# Designing a minibinder against a SocA family protein

The target is a SocA family protein from Ligaoa zhengdingensis, or possibly one domain of it.

Target sequence: MYSVFDVANWFLQKEEMTNKKLQKLCYYAQAWSYAFNNKKMFDGDFEAWVHGPVNRSLWNALRNYGYDKVESNHFSKSAHNIEDDSILELLEDVWATYGEFSGGQLEALTHREKPWCKARIGLDEYEPSQTLIAPDDMRSYYRSLLVEN

Starting binder sequence: RRFQILAAVYPQLSAEEQKELYLENGGNASLDQIAAIAYVAERRKDEDERRVALEFLELALEDYRRR

Modelled complex:
Amino acid sequence: MYSVFDVANWFLQKEEMTNKKLQKLCYYAQAWSYAFNNKKMFDGDFEAWVHGPVNRSLWNALRNYGYDKVESNHFSKSAHNIEDDSILELLEDVWATYGEFSGGQLEALTHREKPWCKARIGLDEYEPSQTLIAPDDMRSYYRSLLVEN
Amino acid sequence: RRFQILAAVYPQLSAEEQKELYLENGGNASLDQIAAIAYVAERRKDEDERRVALEFLELALEDYRRR
Repeated sequence: MYSVFDVANWFLQKEEMTNKKLQKLCYYAQAWSYAFNNKKMFDGDFEAWVHGPVNRSLWNALRNYGYDKVESNHFSKSAHNIEDDSILELLEDVWATYGEFSGGQLEALTHREKPWCKARIGLDEYEPSQTLIAPDDMRSYYRSLLVEN
Repeated sequence: RRFQILAAVYPQLSAEEQKELYLENGGNASLDQIAAIAYVAERRKDEDERRVALEFLELALEDYRRR
């Protein structure tokens, strides 16, 4: 099973980017894996933070960058190469769709989407939370967005 | 698969937001993106949104053919 760091490293080879943008790309990779394949792409859950979904382990690994772009080689010694063709294809599709958005634009998208919103029910707008975004909510919501034949 | 994801995301944006994103990224759309723009444009229920989306589609198609 791949880790969130393996997936984050894959995106970082596309371009250097902020921690915020990287978190959201990894979130969408996992979300669409649930939607299309009924299973996670990598080990890791996302919490419903004020600024959108965050994997805590990935955040901790990158927190010293602050708002600066993460260096493309940050995980180069620790991450495994992703070699599964089906996973690589999905990652390319996620990148092709979401890669043009800024981290802030991706945050805004997640704020419009049920999985994050549901995990925030009962919280004030700026109230910190570690509530997990339910994998079943991710699967159901993103599958529901697919166009009909 | 890429078309399906694009067609899922674009309705979450207004036609104006889509146009702004396109322009911010240098006015360069792939065929999959153009197909998704067209698919979503035809399905916008608001007449003003649909008009803006179709005008944007024409812009994106013209730019693509010039390359």

All structures and binding effects described here are predicted by computation, and none is measured in a laboratory.

## Step 1: Ile5Met and Gln12Leu

What happens when Ile5Met and Gln12Leu put a flexible side chain and a nonpolar one into the binder's first helix?

Prediction: The design is predicted to bind better and becomes the running best. Met5 keeps isoleucine's contacts with target Trp32, Phe36 and Thr97, and trades Tyr98 for Asp93 and Val94. Leu12 gives up a hydrogen bond to target Glu113 but adds packing against Arg112, to which its backbone still bonds. Nearby, binder Phe3 and Gln4 engage target Val147. Closer nonpolar fit may explain the gain, though this step cannot divide the credit.

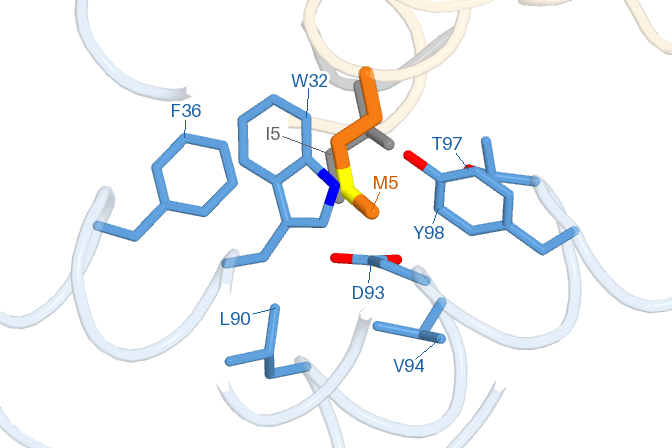
Ile5Met, with the old side chain in gray, the new one in orange, and target residues including Trp32, Phe36 and Val94 in blue. The close-ups each come from a single predicted structure, whose polar contacts are dashed; the description keeps to bonds found in a majority of the models.

## Step 2: Leu13Met and Leu21Tyr

Two binder leucines sit in the loop after helix 1 and in helix 2. How do Leu13Met and Leu21Tyr fare?

Prediction: Predicted affinity is lower, so both leucines stay. Each new side chain still meets target Phe101. Met13 also reaches target Leu109, while Tyr21 leaves Glu100 for Gln105. The bulky, partly polar tyrosine may suit this patch less well, but either mutation could be responsible.

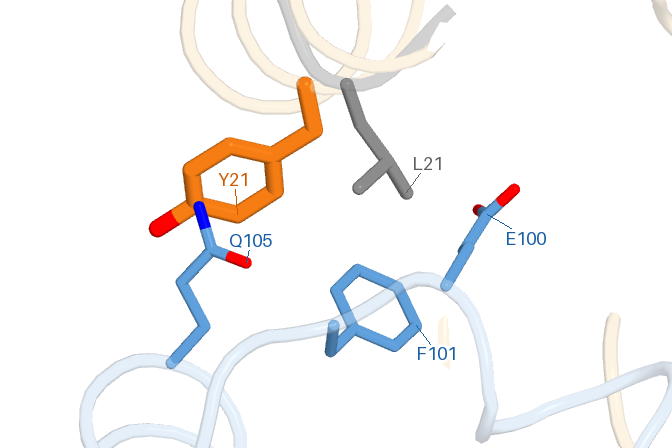
Leu21Tyr beside target Glu100, Phe101 and Gln105.

## Step 3: Leu12Gln and Glu47Pro

What if Leu12Gln restores the original glutamine while Glu47Pro places a proline in binder helix 4?

Prediction: The pair is computed to be unfavorable and is dropped. Gln12 recovers its hydrogen bond to target Glu113 but stops packing against Arg112, and binder Phe3 and Gln4 lose their packing against target Val147 and Leu146. Position 47 has no lasting contact before or after, so any effect of the proline is probably indirect.

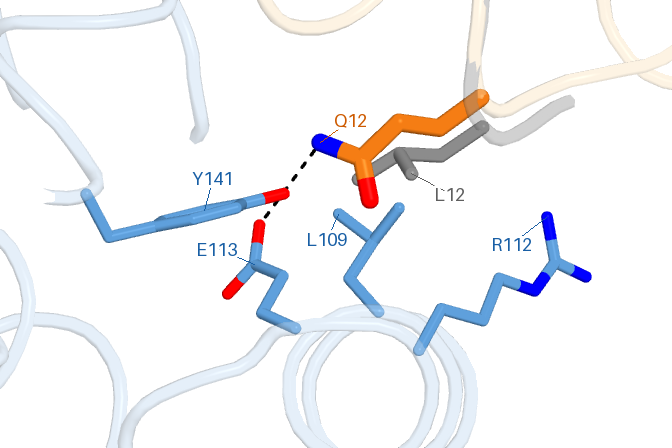
Leu12Gln among target Leu109, Arg112, Glu113 and Tyr141.

## Step 4: Met5Leu and Leu12Gln

How does the binder's first helix respond to Met5Leu together with Leu12Gln?

Prediction: This variant is predicted to bind worse than the running best, which stands. Leu5 touches the same target residues as methionine, so its contacts offer no explanation. Gln12 bonds to target Glu113 at the expense of packing with Leu109 and Arg112, and binder Phe3 and Gln4 release the target loop at Leu146 and Val147. The shared glutamine makes position 12 a suspect in both this step and the previous one.

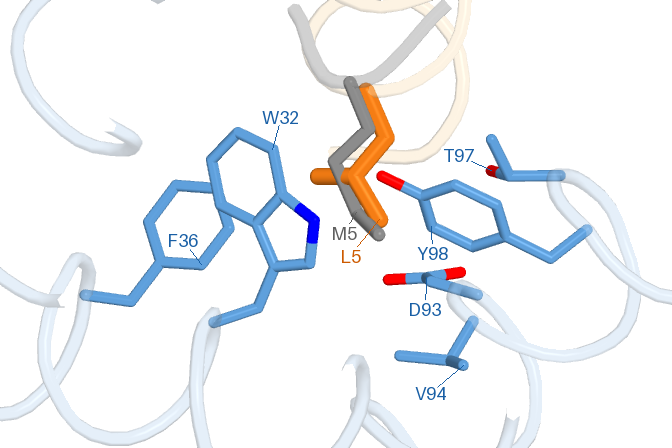
Met5Leu facing target Trp32, Phe36, Asp93, Val94 and Thr97.

## Step 5: Arg2Lys and Gln33His

Arg2Lys keeps a positive charge in binder helix 1, and Gln33His puts a ring in helix 3. What follows?

Prediction: The mutations are predicted to diminish binding and are not kept. Arg2 lies against target Asp93 and Ala96 and forms a salt bridge with the aspartate, whereas Lys2 retains only Ala96. Position 33 merely grazes the target with either residue. Keeping a charge does not guarantee keeping its contacts, although the lost bridge is not established as the cause.

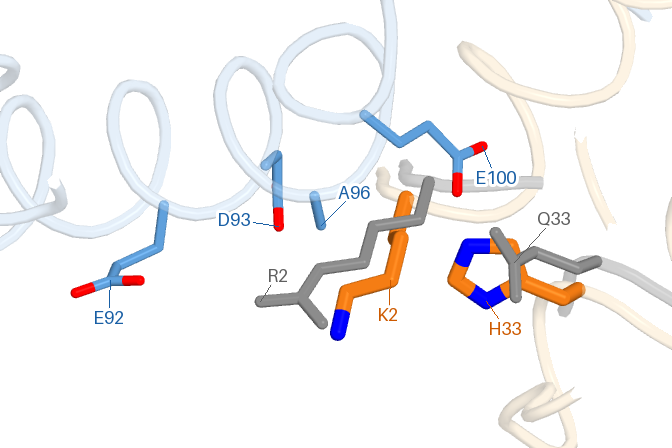
Arg2Lys and Gln33His with target Glu92, Asp93, Ala96 and Glu100.

## Step 6: Phe3Val

What does Phe3Val do on its own, near the start of binder helix 1?

Prediction: Predicted affinity is far lower, and Phe3 stays. Its ring rests on target Val147, while the valine variant has no reliable bound arrangement to inspect. Valine is shorter and branches close to the backbone, so it may both fall short of the target and weaken the helix.

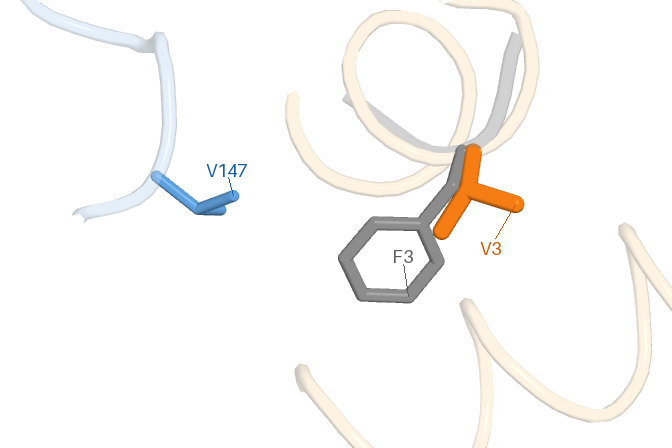
Phe3Val next to target Val147.

## Step 7: Leu12Gln and Asn25Ser

Suppose Leu12Gln comes with Asn25Ser, which shortens a polar side chain in binder helix 2. Which way does the prediction move?

Prediction: The combination is disfavored by the calculation and set aside. Ser25 touches target Glu100 just as asparagine does. Gln12 again exchanges packing on target Leu109 and Arg112 for a hydrogen bond to Glu113, and binder Gln4 loses its bond to target Val147. That exchange appears to be a poor one.

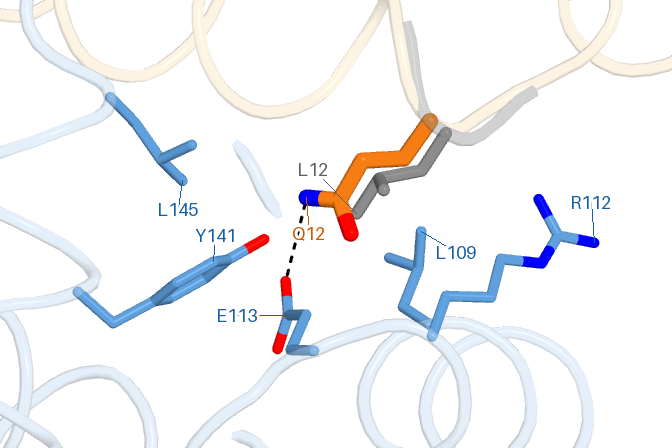
Leu12Gln with target Leu109, Arg112, Glu113 and Leu145.

## Step 8: Arg2His and Asn25Lys

Arg2His takes an arginine out of binder helix 1, and Asn25Lys adds a positive charge to helix 2. What is the net effect?

Prediction: Predicted affinity is essentially unchanged, and the running best is retained. His2 loses the salt bridge to target Asp93 but lies against Ala96 and Thr97. Lys25 stays on target Glu100, and binder Gln4 gains target Phe36. Either the bridge is dispensable or the other changes compensate for it.

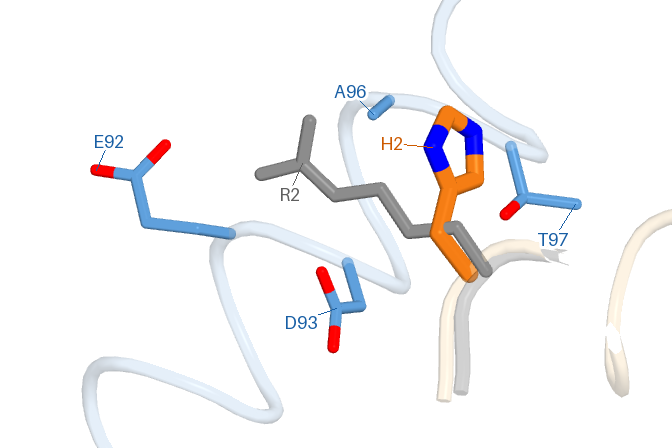
Arg2His near target Asp93, Ala96 and Thr97.

## Step 9: Gln4Ser and Leu12Gln

What comes of removing one glutamine from binder helix 1 and adding another, through Gln4Ser and Leu12Gln?

Prediction: The design is predicted to bind worse, so neither mutation is carried forward. Gln4 leans on target Leu146 and hydrogen bonds to the backbone of Val147, but the short serine only brushes Leu146. Gln12 once more lacks leucine's packing on target Leu109 and Arg112. Losses at both ends of the helix may contribute.

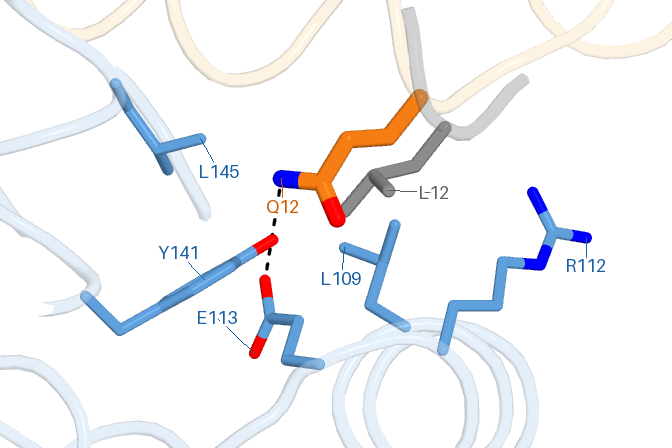
Leu12Gln shown against target Leu109, Arg112, Glu113 and Tyr141.

## Step 10: Glu24Ile

Binder Glu24 sits in helix 2, at the rim of the interface. How is the nonpolar replacement Glu24Ile received?

Prediction: It is computed to be unfavorable and is discarded. Glutamate just skims target Gln105, and isoleucine finds no lasting partner. Contacts appear elsewhere, including binder Met5 with target Tyr98, so the contacts do not readily explain the decline. A greasy side chain may simply be ill suited to this polar edge.

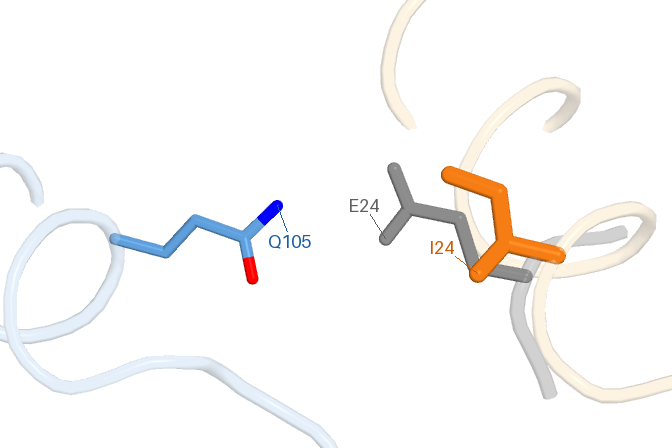
Glu24Ile beside target Gln105.

## Step 11: Gln4Thr and Leu12Arg

What happens when Gln4Thr and Leu12Arg bring a branched side chain and a positive charge into binder helix 1?

Prediction: The pair is strongly disfavored by the calculation, and the running best holds. The variant cannot be placed on the target with confidence. Threonine may be too short for Gln4's bond to target Val147, and binder Arg12 may be repelled by target Arg112 despite the nearby Glu113. Neither idea is tested separately.

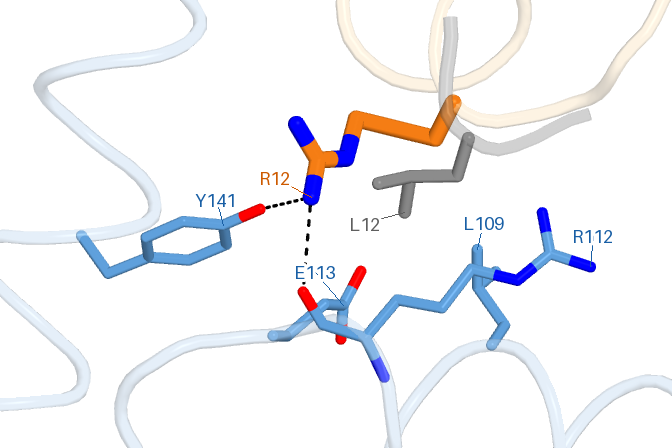
Leu12Arg among target Leu109, Arg112, Glu113 and Tyr141.

## Step 12: Arg1Gln

Arg1Gln makes the side chain at the binder's N-terminus neutral. How much does that matter, and in which direction?

Prediction: It is predicted to boost binding greatly, giving a new running best. Gln1 keeps arginine's contact with target Phe36 and replaces its salt bridge to Asp93 with a hydrogen bond. Binder Gln4 also picks up target Phe36. These modest shifts hardly explain so large a gain, though a neutral amide might ease charge crowding with binder Arg2, which pairs with the same aspartate.

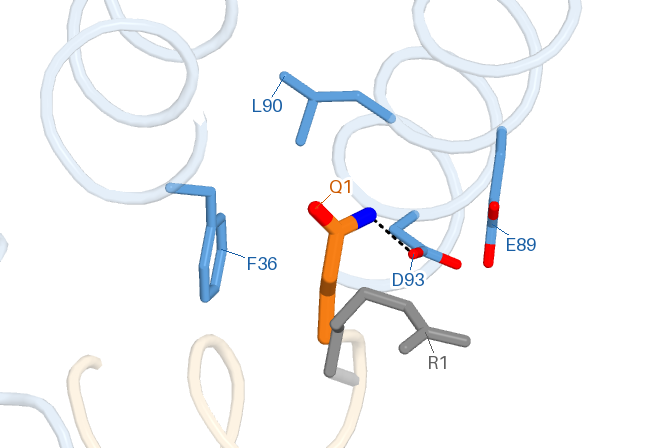
Arg1Gln with target Phe36, Glu89, Leu90 and Asp93.

## Step 13: Leu12Trp and Glu17Arg

Leu12Trp enlarges a side chain in binder helix 1, and Glu17Arg reverses a charge in helix 2. What should we expect?

Prediction: The variant is predicted to bind far worse and is rejected. No dependable complex emerges, so the old contacts are our only guide. Glu17 forms a salt bridge with target Arg112, which an arginine would be expected to repel. Tryptophan may also be too large for leucine's place among target Leu109, Arg112 and Glu113.

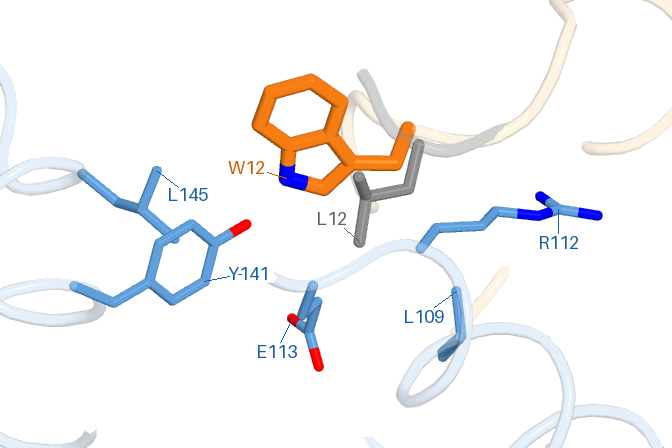
Leu12Trp, overlaid on the earlier design's pose, with target Leu109, Arg112 and Glu113.

## Step 14: Met5Ala and Glu24Leu

How does the binder fare with a smaller residue in helix 1, Met5Ala, and a nonpolar one in helix 2, Glu24Leu?

Prediction: Predicted affinity is much lower, and both mutations are left behind. The binding geometry is uncertain, but alanine presumably cannot fill the space methionine occupies among target Trp32, Phe36 and Val94. Leu24 may add a penalty near target Gln105, as isoleucine does in step 10.

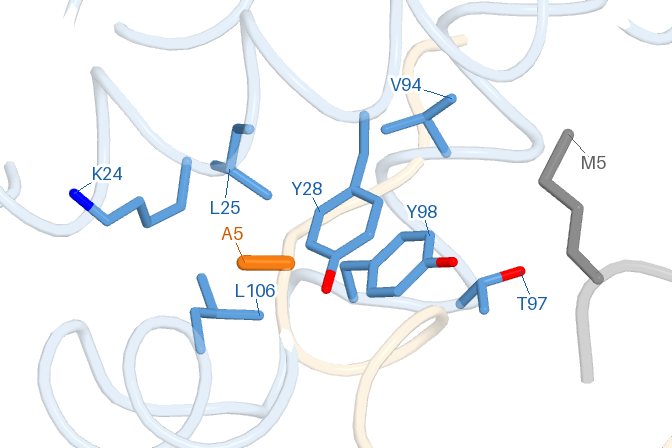
Met5Ala, superimposed on the earlier design's pose, with target residues including Tyr28, Val94, Thr97 and Tyr98.

## Step 15: Glu24Gln and Leu57Ala

What about Glu24Gln, which turns an acid into an amide in binder helix 2, alongside Leu57Ala in helix 4?

Prediction: The pair is favored by the calculation and joins the running best. Where glutamate only grazes the target, Gln24 hydrogen bonds to Gln105 and the backbone of Glu100. Binder Gln33 also bonds to target Glu100. An amide can donate hydrogen bonds as a carboxylate cannot, which plausibly explains the gain. Position 57 makes no persistent contact, though an indirect contribution remains possible.

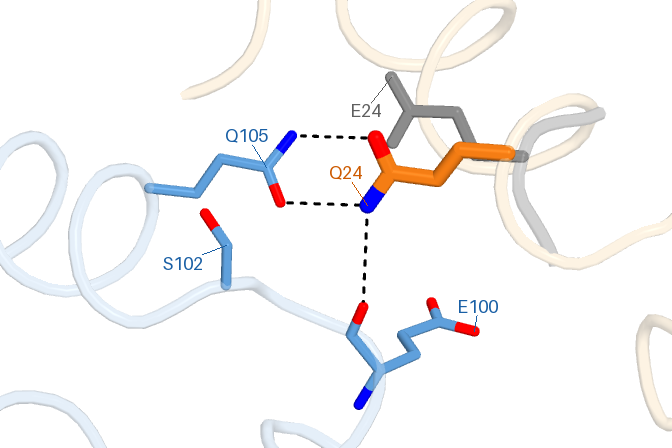
Glu24Gln near target Glu100, Ser102 and Gln105.

## Step 16: Phe3Asn and Gln4Ala

What results when two neighbors in binder helix 1 change together, as Phe3Asn and Gln4Ala?

Prediction: They are computed to be highly unfavorable and are not adopted. In the running best, Phe3 covers target Val147, while Gln4 bonds to that residue's backbone and touches Phe36 and Leu146. The variant yields no trustworthy complex. Losing the ring and the long amide probably loosens the hold on this target loop, in keeping with Phe3Val.

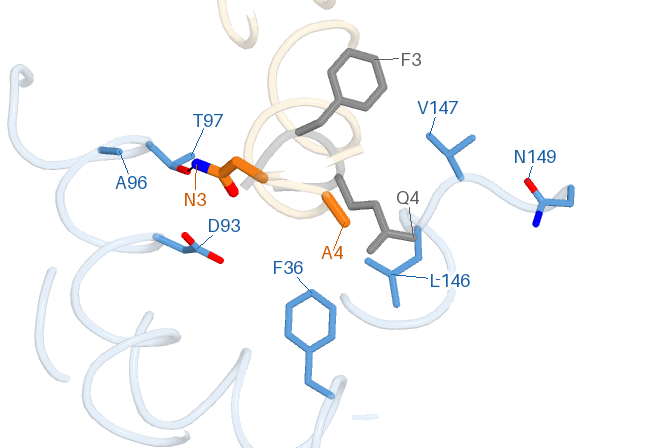
Phe3Asn and Gln4Ala with target residues including Phe36, Leu146 and Val147.

## Step 17: Arg2Lys and Tyr39Gly

Now Arg2Lys is paired with Tyr39Gly, in binder helix 3. How does this combination compare?

Prediction: It is predicted to diminish binding sharply, leaving the running best in place. Arg2 normally pairs with target Asp93 and Tyr39 rests against target Val147, but the variant's contacts cannot be assigned reliably. Glycine removes the ring and tends to destabilize helices, which may be why the drop exceeds that of step 5, where Lys2 also appears.

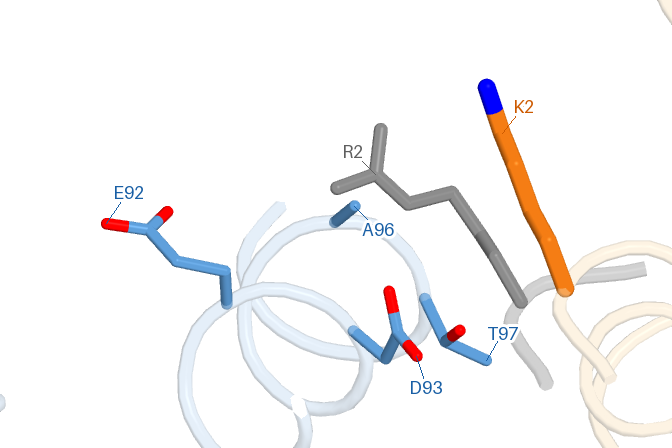
Arg2Lys beside target Glu92, Asp93, Ala96 and Thr97.

## Step 18: Met5Val and Leu21Tyr

Met5Val shrinks a side chain in binder helix 1 while Leu21Tyr enlarges one in helix 2. Where does that lead?

Prediction: The design is predicted to bind much worse and is dropped, with no convincing placement on the target. Valine probably cannot match methionine's reach from target Trp32 and Phe36 to Leu90 and Val94. Tyr21, also present in step 2, may disturb the fit against target Glu100 and Phe101.

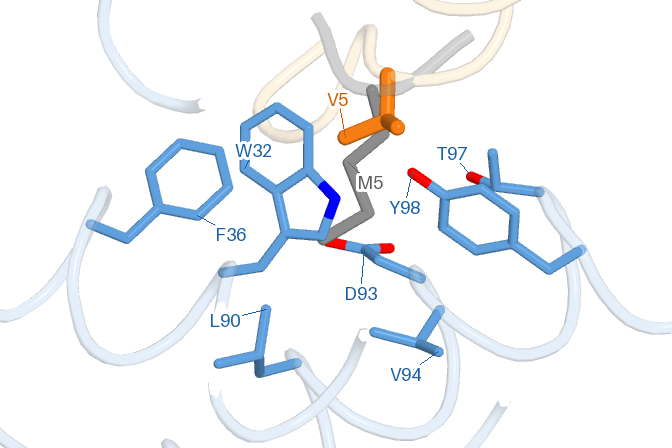
Met5Val facing target Trp32, Phe36, Leu90 and Val94.

## Step 19: Val9Ala and Pro11Arg

What do Val9Ala and Pro11Arg do in the later part of binder helix 1?

Prediction: Predicted affinity is higher, and both mutations enter the running best. Ala9 keeps target Tyr98 and trades Leu109 for Phe101, while Arg11 just brushes target Leu145 where proline has no regular partner. Binder Tyr10 now hydrogen bonds to target Glu100 and lies against Phe101, although Gln4 leaves target Phe36. A smaller side chain, the removal of proline, or both may let the helix settle differently.

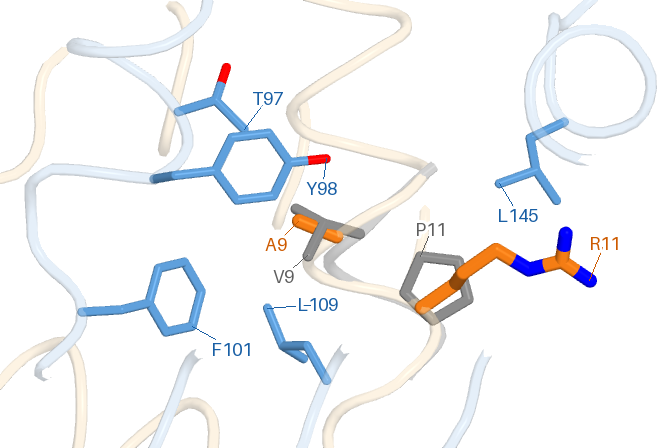
Val9Ala and Pro11Arg with target Tyr98, Phe101, Leu109 and Leu145.

## The resulting design

The best design overall carries Arg1Gln, Ile5Met, Val9Ala, Pro11Arg, Gln12Leu, Glu24Gln and Leu57Ala. It is predicted to bind far better than the starting design, and its interface is modelled with confidence.

Final binder sequence: QRFQMLAAAYRLLSAEEQKELYLQNGGNASLDQIAAIAYVAERRKDEDERRVALEFAELALEDYRRR

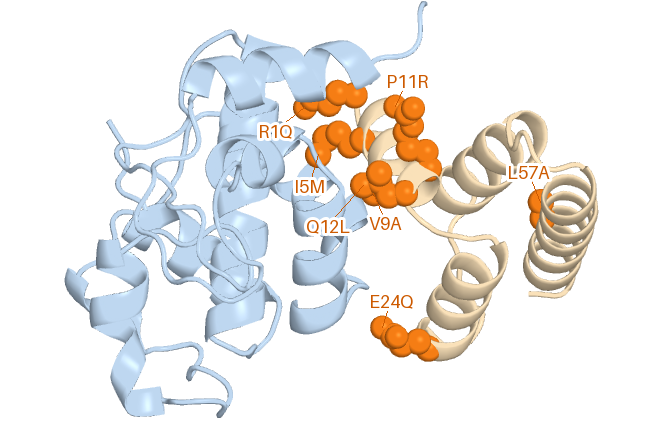
The whole final complex, with the target in pale blue, the binder in pale orange and side chains that differ from the start as orange spheres.

## What does this target want from a binder?

The predictions favor an interface carried mainly by binder helix 1. A long, flexible, nonpolar Met5 fits among target Trp32, Phe36, Leu90 and Val94, and a medium-sized Leu12 lies across target Leu109, Arg112 and Glu113. Aromatic rings at binder positions 3 and 39 meet target Val147, whose backbone bonds to Gln4. A small Ala9, tested only with Arg11, accompanies the engagement of Tyr10 with target Glu100 and Phe101.

Around this core, the calculations favor neutral amides at binder position 1, facing target Asp93, and position 24, facing target Glu100 and Gln105, though only the former is tested alone. The favored design also keeps binder Leu13 and Leu21 on target Phe101, along with salt bridges from binder Glu17 to target Arg112 and from binder Arg2 to target Asp93. The latter may be replaceable.

The predictions argue against shortening binder residues 3, 4, 5 or 39, making position 24 nonpolar, or placing glutamine, arginine or tryptophan at position 12. Lys2, Arg17 and Tyr21 likewise appear only in disfavored designs. Apart from Phe3Val and Glu24Ile, these cautions rest on paired mutations, so each residue's share remains an inference.